Designing an antibody Fv against acylphosphatase

The target is acylphosphatase from Geotalea uraniireducens: MKIRAMVTVKGMVQGVNFRRYTQQTAMRFNVSGWVKNLPNGSVAGCFEGEENDVAALIDWCRQGPGSARVSGVEVERGEFTGEFDDFHIAY

The starting Fv, numbered sequentially along its heavy (H:) and light (L:) chains, with target residues left unprefixed, is: VH: QVQLQQSGPRLVRPSQTLSLTCAISGDSITNSSAIWSWIRQSPSRGLEWLGRTLFYLRWRNDYAVSVKSRITVNPDTSRNQFTLQLNSVTPEDTALYYCAREDLRNPENFIWGQGTLVTVSS VL: QSALTQPASVSGSPGQSITISCTGTSSDVSRLNAVSWYQQHPDKAPKVLLYEDSERASGVSSRFSGSKSGNTASLTISGLQAEDQADYHCSSWVSNRGWVFGGGTKLTVL

Structure prediction before any mutation:
């Protein structure tokens, strides 16, 4: 079953290549969508794919790259749209 | 101290299957931070990434487009090792084959096996 | 024919600085992803020098530095030493190709 998840990653997560590692990991997990920095210091994302693959990417985000310090991950589930054909860094 | 020990034949005939094994010591093949990879090197094409396997909540495989129709990378948890199978080989597959451990969170942590020179010829 | 182009060879004298380029195709220009650099001495496996364009791996001399502008990444070696004579490879993720290495650059120290 394919799903959509809107994700907000909180903590010391900007300036540590969080978005680039999320993009690489998303490709390895067959997840499409995007990730971007928010003005408040968080990282936001939209993840689409098979439920277990999206869950794996969300799980990975709870720790992130070795240089990050994640304090929390908020997830809002939505309906799969199929609008993405890759995973990109948004601005 | 993670170490990778390669084994397998050094001569393979055209149209046959090349099979190589990479044994892991000092880490587990199910380590969720580890990516287990095969890379080859030839004078004409340099380094080529071939394929990867990793265990993150489930087994996941990823293969280079150029070999995707011919390649399988298989984990073996009971022996703590992983294999490369490359079907229907030609002399163009002659190369020095490496297995490697990459890290899902820390890209500087990159460990290579000793290399196995495989010649594909009649 | 790699999706990442490096010069086949470069040379320099001890004490000089040299730069090795790694350039993506024009279809990949707007998003050359994070670049890693590897050093490979004869008969040895490659080792990581730089990752994420410019971050030095643990134990790597500050003589090695990296940068990226547009679709071109650069490895600069300052204060060139005889032991720097080696092959140098870049790698990145390239759209529609996946993870790739550049063609490699042979550095000769004269």
């Amino acid at each position: 079953m394919k799903i959509r998840a809107m994700v907000t990653v909180k903590g010391m997560v900007q300036g540590v290549n969080f978005r680039r590692y999320t993009q690489q990991t998303a490709m390895r997990f067959n997840v499409s969508g995007w990730v971007k920095n928010l003005p408040n210091g968080s990282v936001a994302g939209c993840f689409e794919g098979e439920e277990n693959d999206v869950a794996a990417l969300i799980d990975w985000c709870r720790q992130g790259p070795g240089s990050a310090r994640v304090s929390g991950v908020e997830v809002e589930r939505g309906e799969f749209t199929g609008e993405f054909d890759d995973f990109h860094i948004a601005y | 101290q993670v170490q990778l020990q390669q084994s397998g034949p050094r001569l393979v005939r055209p149209s046959q299957t090349l099979s190589l094994t990479c044994a892991i010591s000092g880490d587990s093949i199910t380590n969720s931070s580890a990516i287990w990879s095969w890379i080859r090197q030839s004078p004409s094409r340099g380094l080529e990434w071939l394929g990867r396997t990793l265990f993150y909540l489930r087994w996941r495989n990823d293969y280079a487009v150029s070999v995707k129709s011919r390649i399988t990378v298989n984990p073996d948890t009971s022996r703590n090792q992983f294999t490369l199978q490359l079907n229907s080989v030609t002399p163009e597959d002659t190369a020095l084959y490496y297995c490697a451990r990459e890290d899902l969170r820390n890209p500087e942590n990159f460990i290579w096996g000793q290399g196995t020179l495989v010649t594909v010829s009649s | 024919q790699s999706a990442l182009t490096q010069p086949a060879s470069v040379s320099g004298s001890p004490g000089q600085s040299i730069t090795i380029s790694c350039t993506g195709t024009s279809s990949d220009v707007s998003r050359l992803n994070a670049v890693s650099w590897y050093q490979q001495h004869p008969d040895k496996a490659p080792k990581v020098l730089l990752y994420e364009d410019s971050e030095r791996a643990s134990g790597v001399s500050s003589r090695f530095s990296g940068s990226k502008s547009g679709n071109t990444a650069s490895l600069t070696i300052s204060g060139l030493q005889a032991e720097d004579q080696a092959d140098y490879h870049c790698s990145s993720w390239v759209s529609n190709r996946g993870w790739v290495f550049g063609g490699g650059t042979k550095l000769t120290v004269l």

Every structure and every effect on binding described here comes from computation, not from experiment.

1. Problem: What is the expected affinity change for R to N at position H:105, in CDR-H3? Solution: A large decrease. H:R105 hydrogen-bonds to the backbone of target W60 and G64, lies against W60, Q63 and P65, and pairs its own backbone with G66. The mutant cannot be placed reliably on the target, so its contacts are unknown, but asparagine is probably too short to replace this network.

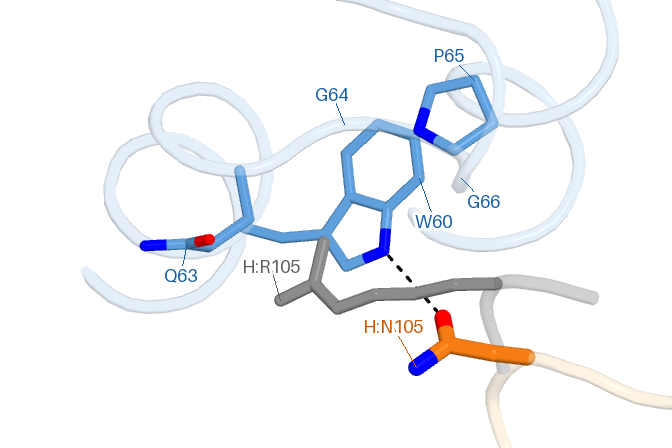
R to N at H:105 near W60 and Q63 to G66, with the old side chain gray, the new one orange and target residues blue. Dashes in these pictures mark polar contacts in a single prediction; the discussion ignores those that don't recur across predictions.

2. Problem: Would the mutant with A to S at position L:34, in CDR-L1, outcompete the parent sequence for the target? Solution: Plausibly not; they are predicted to be evenly matched. Alanine only grazes R20 and Q24, whereas serine hydrogen-bonds to Q24. L:N33 also bonds to R20, but L:R31 brings a like charge near that arginine, perhaps offsetting the gains.

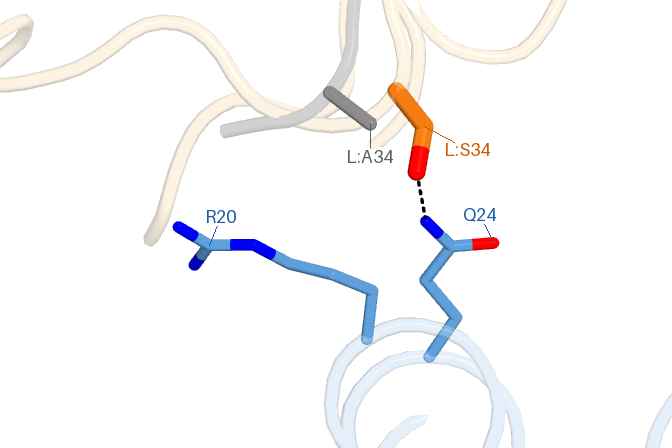
A to S at L:34, with target R20 and Q24.

3. Problem: Should N to Y at position H:106, in CDR-H3, be considered a downgrade from the parent sequence? Solution: No, essentially a lateral move in predicted binding. The ring rests on G66, which asparagine hardly reaches, but covering this loop glycine seems to add little.

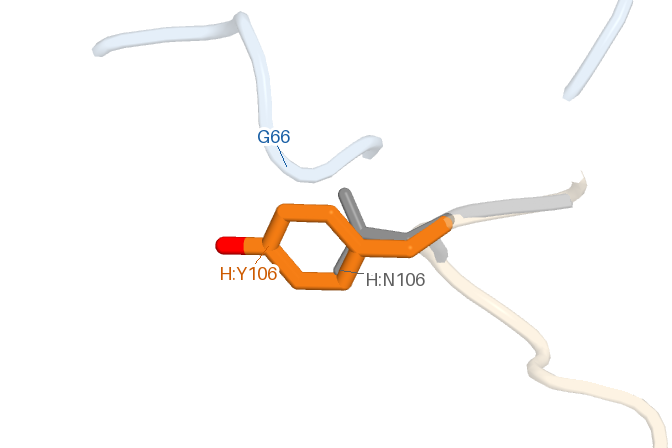
N to Y at H:106, with target G66.

4. Problem: What affinity change is expected from D to E at position L:53, in CDR-L2? Solution: None to speak of. Either acid forms a salt bridge with R20, so the extra length appears tolerated. Contacts rearrange elsewhere without net benefit.

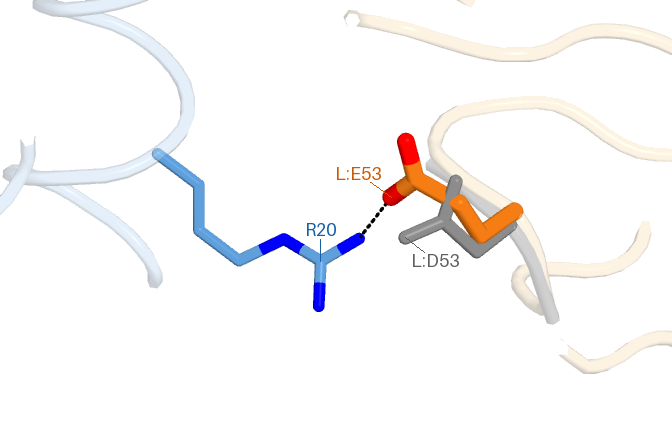
D to E at L:53 beside target R20, with the old binder laid onto the new pose.

5. Problem: Would the mutant with Y in place of R at position H:105 outcompete the parent sequence? Solution: No, it is predicted to lose by a wide margin. Tyrosine keeps the packing against W60 and Q63 and the backbone bond to G66, but loses P65 and the hydrogen bonds to W60 and G64. The pose also shifts, and H:Y56 loses its bond to the W60 backbone, so the damage may extend beyond one residue.

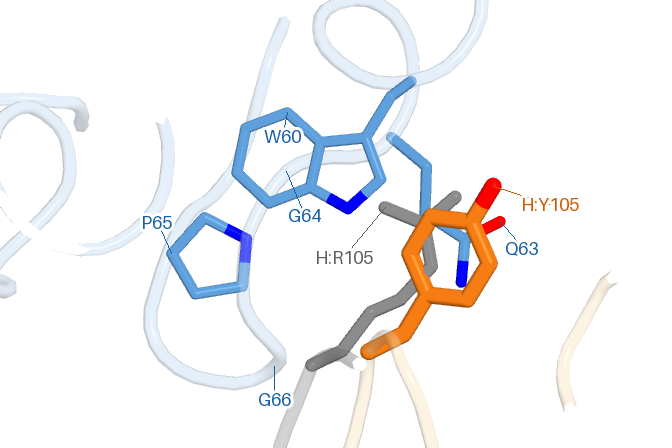
R to Y at H:105, with target W60 and Q63 to G66.

6. Problem: Is it a downgrade to combine P to F at position H:107, in CDR-H3, with N to R at position L:96, in CDR-L3? Solution: No, a predicted upgrade, and both substitutions enter the parent sequence. Proline contacts only Y21, while phenylalanine spans Y21 and Q24 on the target helix. It also makes a backbone hydrogen bond to Y21, plausibly using the amide hydrogen that proline lacks. Neither residue at L:96 holds a lasting contact, so H:F107 is the likelier contributor, though the two effects are not separated.

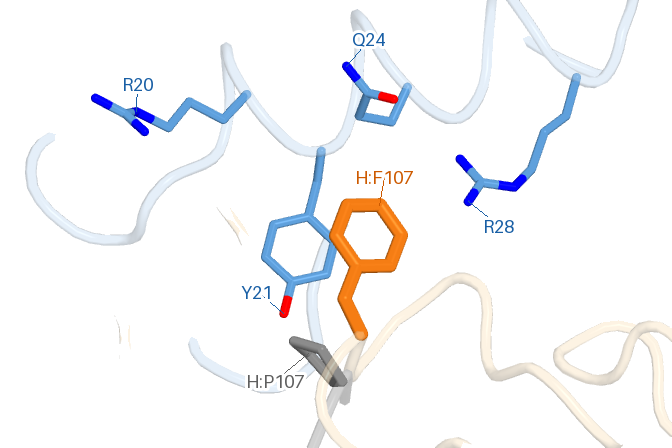
P to F at H:107, with target R20, Y21, Q24 and R28.

7. Problem: What is the expected affinity change for A to Q at position L:34? Solution: Next to none. Alanine now sits against Q24, and glutamine exchanges this for packing on R20 and a hydrogen bond to Q23. As with serine, an added polar contact here brings no evident advantage.

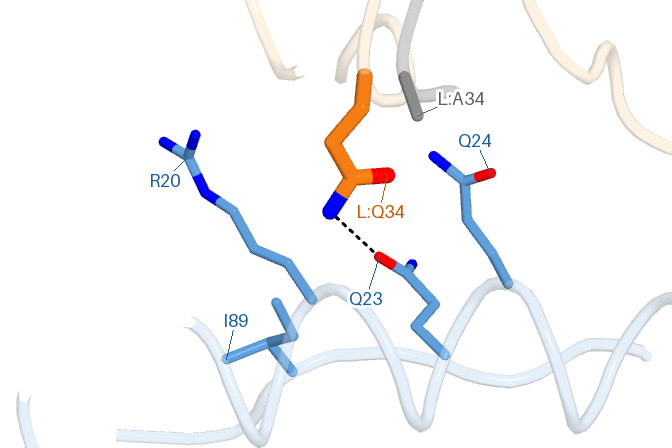
A to Q at L:34, with target R20, Q23, Q24 and I89.

8. Problem: Would a mutant with F to P at position H:107 and R to Y at position L:96 outcompete the parent sequence? Solution: No, it is expected to lose. Proline keeps its Y21 packing but gives up Q24 and the backbone hydrogen bond, while L:Y96 merely brushes N30 and D85. This again points to H:F107, although L:96 changes too.

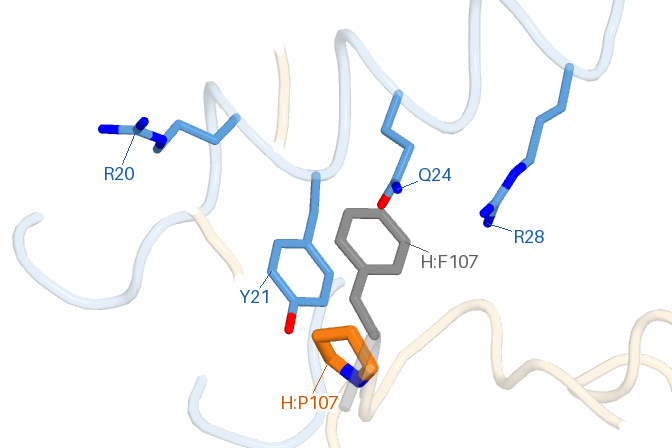
F to P at H:107, with target R20, Y21, Q24 and R28.

9. Problem: Should R to T at position H:105 count as a downgrade? Solution: Yes, predicted binding weakens. Only the backbone bond to G66 survives at this position. The short, branched threonine apparently cannot stretch across W60, Q63 and P65 as arginine does.

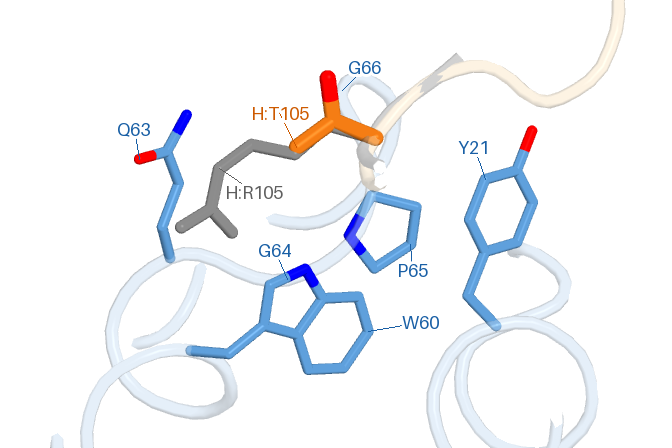
R to T at H:105, with target Y21, W60 and Q63 to G66.

10. Problem: How is affinity expected to change with N to W at position H:106? Solution: Hardly at all. Asparagine skims Y21 and G66, whereas tryptophan lies on G66 and S67. Elsewhere, H:R58 loses its salt bridge to target D53. As with tyrosine, more contact with this loop yields no net gain.

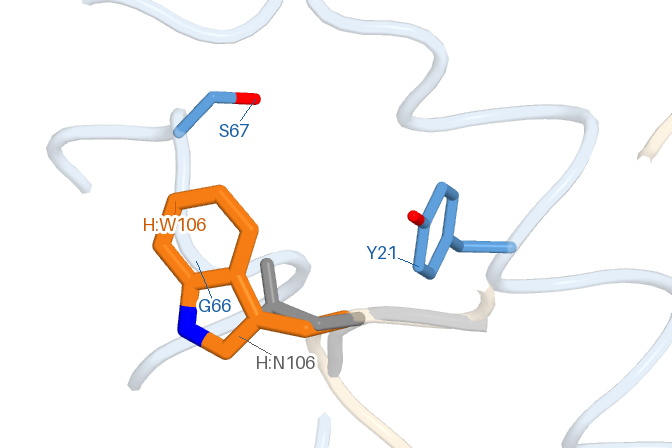
N to W at H:106, with target Y21, G66 and S67.

11. Problem: Would a mutant with L to Y at position H:54, in CDR-H2, and R to F at position H:105 outcompete the parent sequence? Solution: Plausibly not; they look evenly matched in the prediction. Phenylalanine retains packing on W60 and Q63 but none of arginine's hydrogen bonds. H:Y54 settles against F29, which leucine scarcely touches. That aromatic contact may compensate, but neither substitution is tested alone.

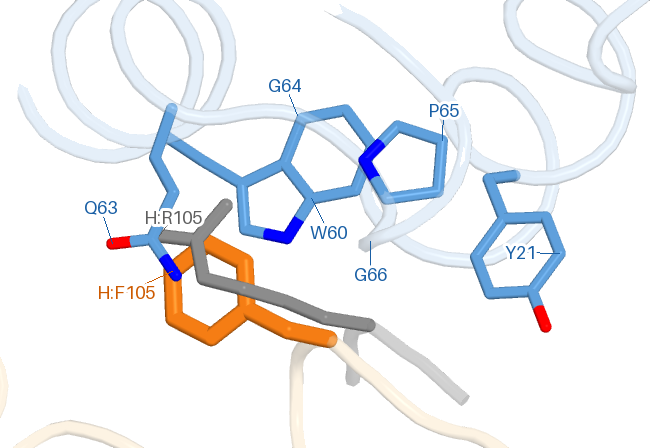
R to F at H:105, with target Y21, W60 and Q63 to G66.

12. Problem: Is L to Y at position H:104, in CDR-H3, a downgrade from the parent sequence? Solution: Yes, a large predicted downgrade. Tyrosine gains contacts with T25, R28 and F29, but leucine's backbone hydrogen bond to W60 disappears, and neighboring H:R105 loses P65. The bulkier ring may dislodge the loop from its place between the target helices.

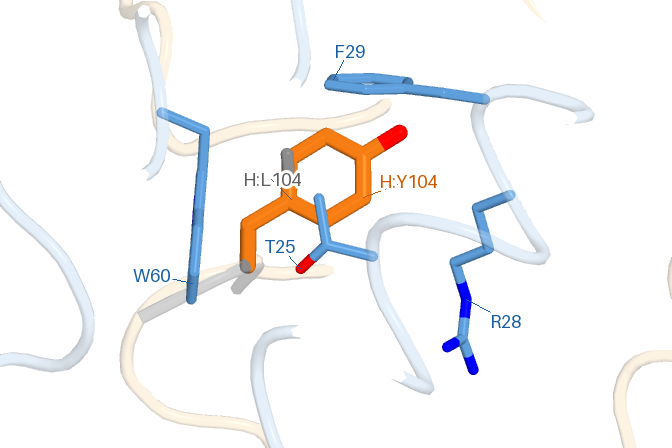
L to Y at H:104, with target T25, R28, F29 and W60.

13. Problem: What is the expected affinity change for W to Y at position L:93, in CDR-L3? Solution: An increase, and the mutant becomes the parent sequence. Both rings lie against M27 and R28, so the local contacts do not explain the gain. The smaller ring may let the heavy chain settle closer, since H:I35 now meets R28 and H:L104 meets T25.

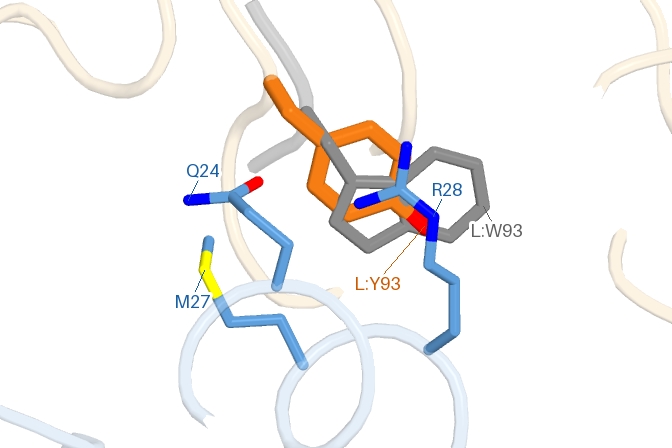
W to Y at L:93, with target Q24, M27 and R28.

14. Problem: Would the mutant with N to S at position L:33, in CDR-L1, outcompete the parent sequence? Solution: Plausibly yes, by a slight predicted margin, and the substitution is kept. Asparagine only brushes Q23, Q24 and M27, while the smaller serine fits against M27. H:L104 gains contact with R28, though L:D53 loses its salt bridge to R20, which may limit the benefit.

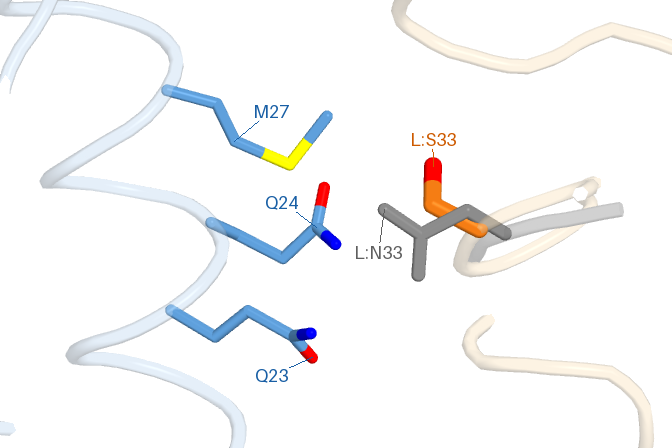
N to S at L:33, with target Q23, Q24 and M27.

15. Problem: Should S to R at position L:30, in CDR-L1, together with Y to W at position L:93 be considered a downgrade? Solution: Yes, modelled binding is weaker. Neither residue at L:30 engages the target steadily, and tryptophan covers M27 and R28 as tyrosine does. However, H:L104 loses R28, and the salt bridge to R20 passes from L:E52 to L:E55. This mutant alone cannot show which substitution is responsible.

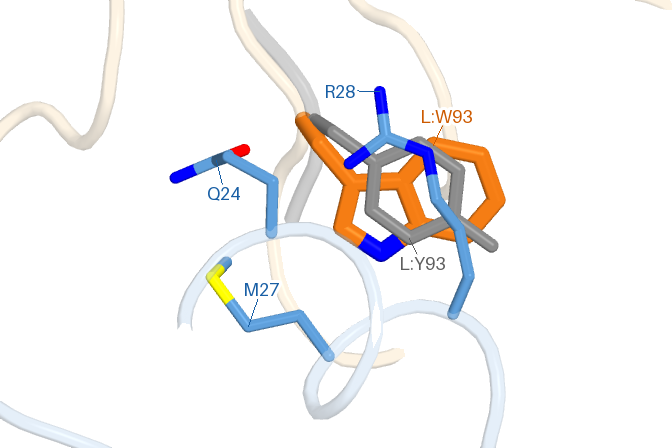
Y to W at L:93, with target Q24, M27 and R28.

16. Problem: What is the expected affinity change for Y to W at position L:93 on its own? Solution: A decrease, so this substitution is costly even without L:R30. Tryptophan keeps the packing and adds a hydrogen bond to the M27 backbone, yet H:L104 loses T25 and R28, and H:R60 loses F29. The larger ring again seems to hinder heavy-chain packing.

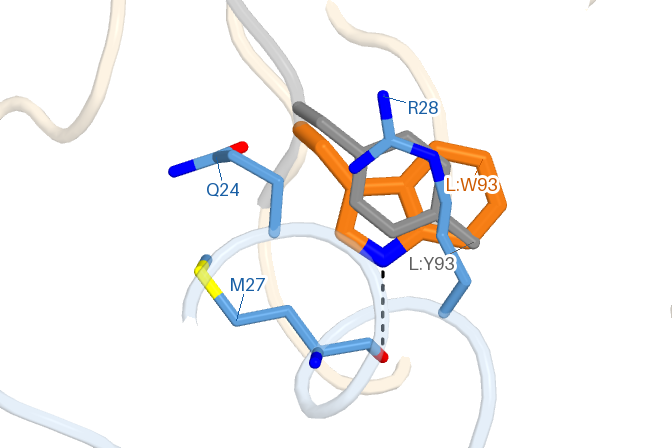
Y to W at L:93, shown with target Q24, M27 and R28.

The best design overall is mutant 14, which carries H:F107, L:S33, L:Y93 and L:R96 and is predicted to bind far better than the starting Fv: VH: QVQLQQSGPRLVRPSQTLSLTCAISGDSITNSSAIWSWIRQSPSRGLEWLGRTLFYLRWRNDYAVSVKSRITVNPDTSRNQFTLQLNSVTPEDTALYYCAREDLRNFENFIWGQGTLVTVSS VL: QSALTQPASVSGSPGQSITISCTGTSSDVSRLSAVSWYQQHPDKAPKVLLYEDSERASGVSSRFSGSKSGNTASLTISGLQAEDQADYHCSSYVSRRGWVFGGGTKLTVL

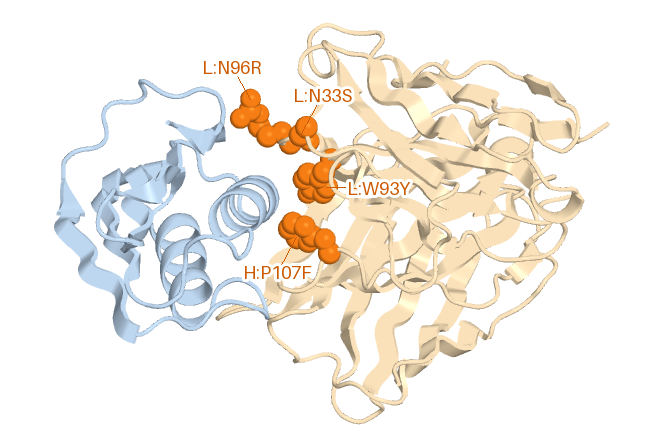
The final complex, with the target pale blue, the binder pale orange and side chains that differ from the start as orange spheres.

Against this target, the predictions favor a CDR-H3 that bridges two helices and the G64 to G66 loop. They prefer arginine at H:105 for its long reach and its hydrogen bonds to the target backbone, leucine over tyrosine at H:104, and probably phenylalanine at H:107 against Y21 and Q24. Near M27 they favor modest size, with tyrosine at L:93 and, slightly, serine at L:33. L:R96 has no demonstrated role.

The modelled interface also rests on positions never varied here. The aromatic H:Y56 lies against F29, A56, D59 and W60, while H:R60, H:E102 and L:E52 pair with the opposite charges of target D53, R28 and R20, and L:R31 pairs with D85 and D86.

The predictions argue against asparagine, threonine or tyrosine at H:105, where phenylalanine breaks even in its one pairing with H:Y54. They also disfavor tyrosine at H:104, tryptophan at L:93 and probably proline at H:107. Larger rings at H:106, polar side chains at L:34 and a longer acid at L:53 offer no predicted gain.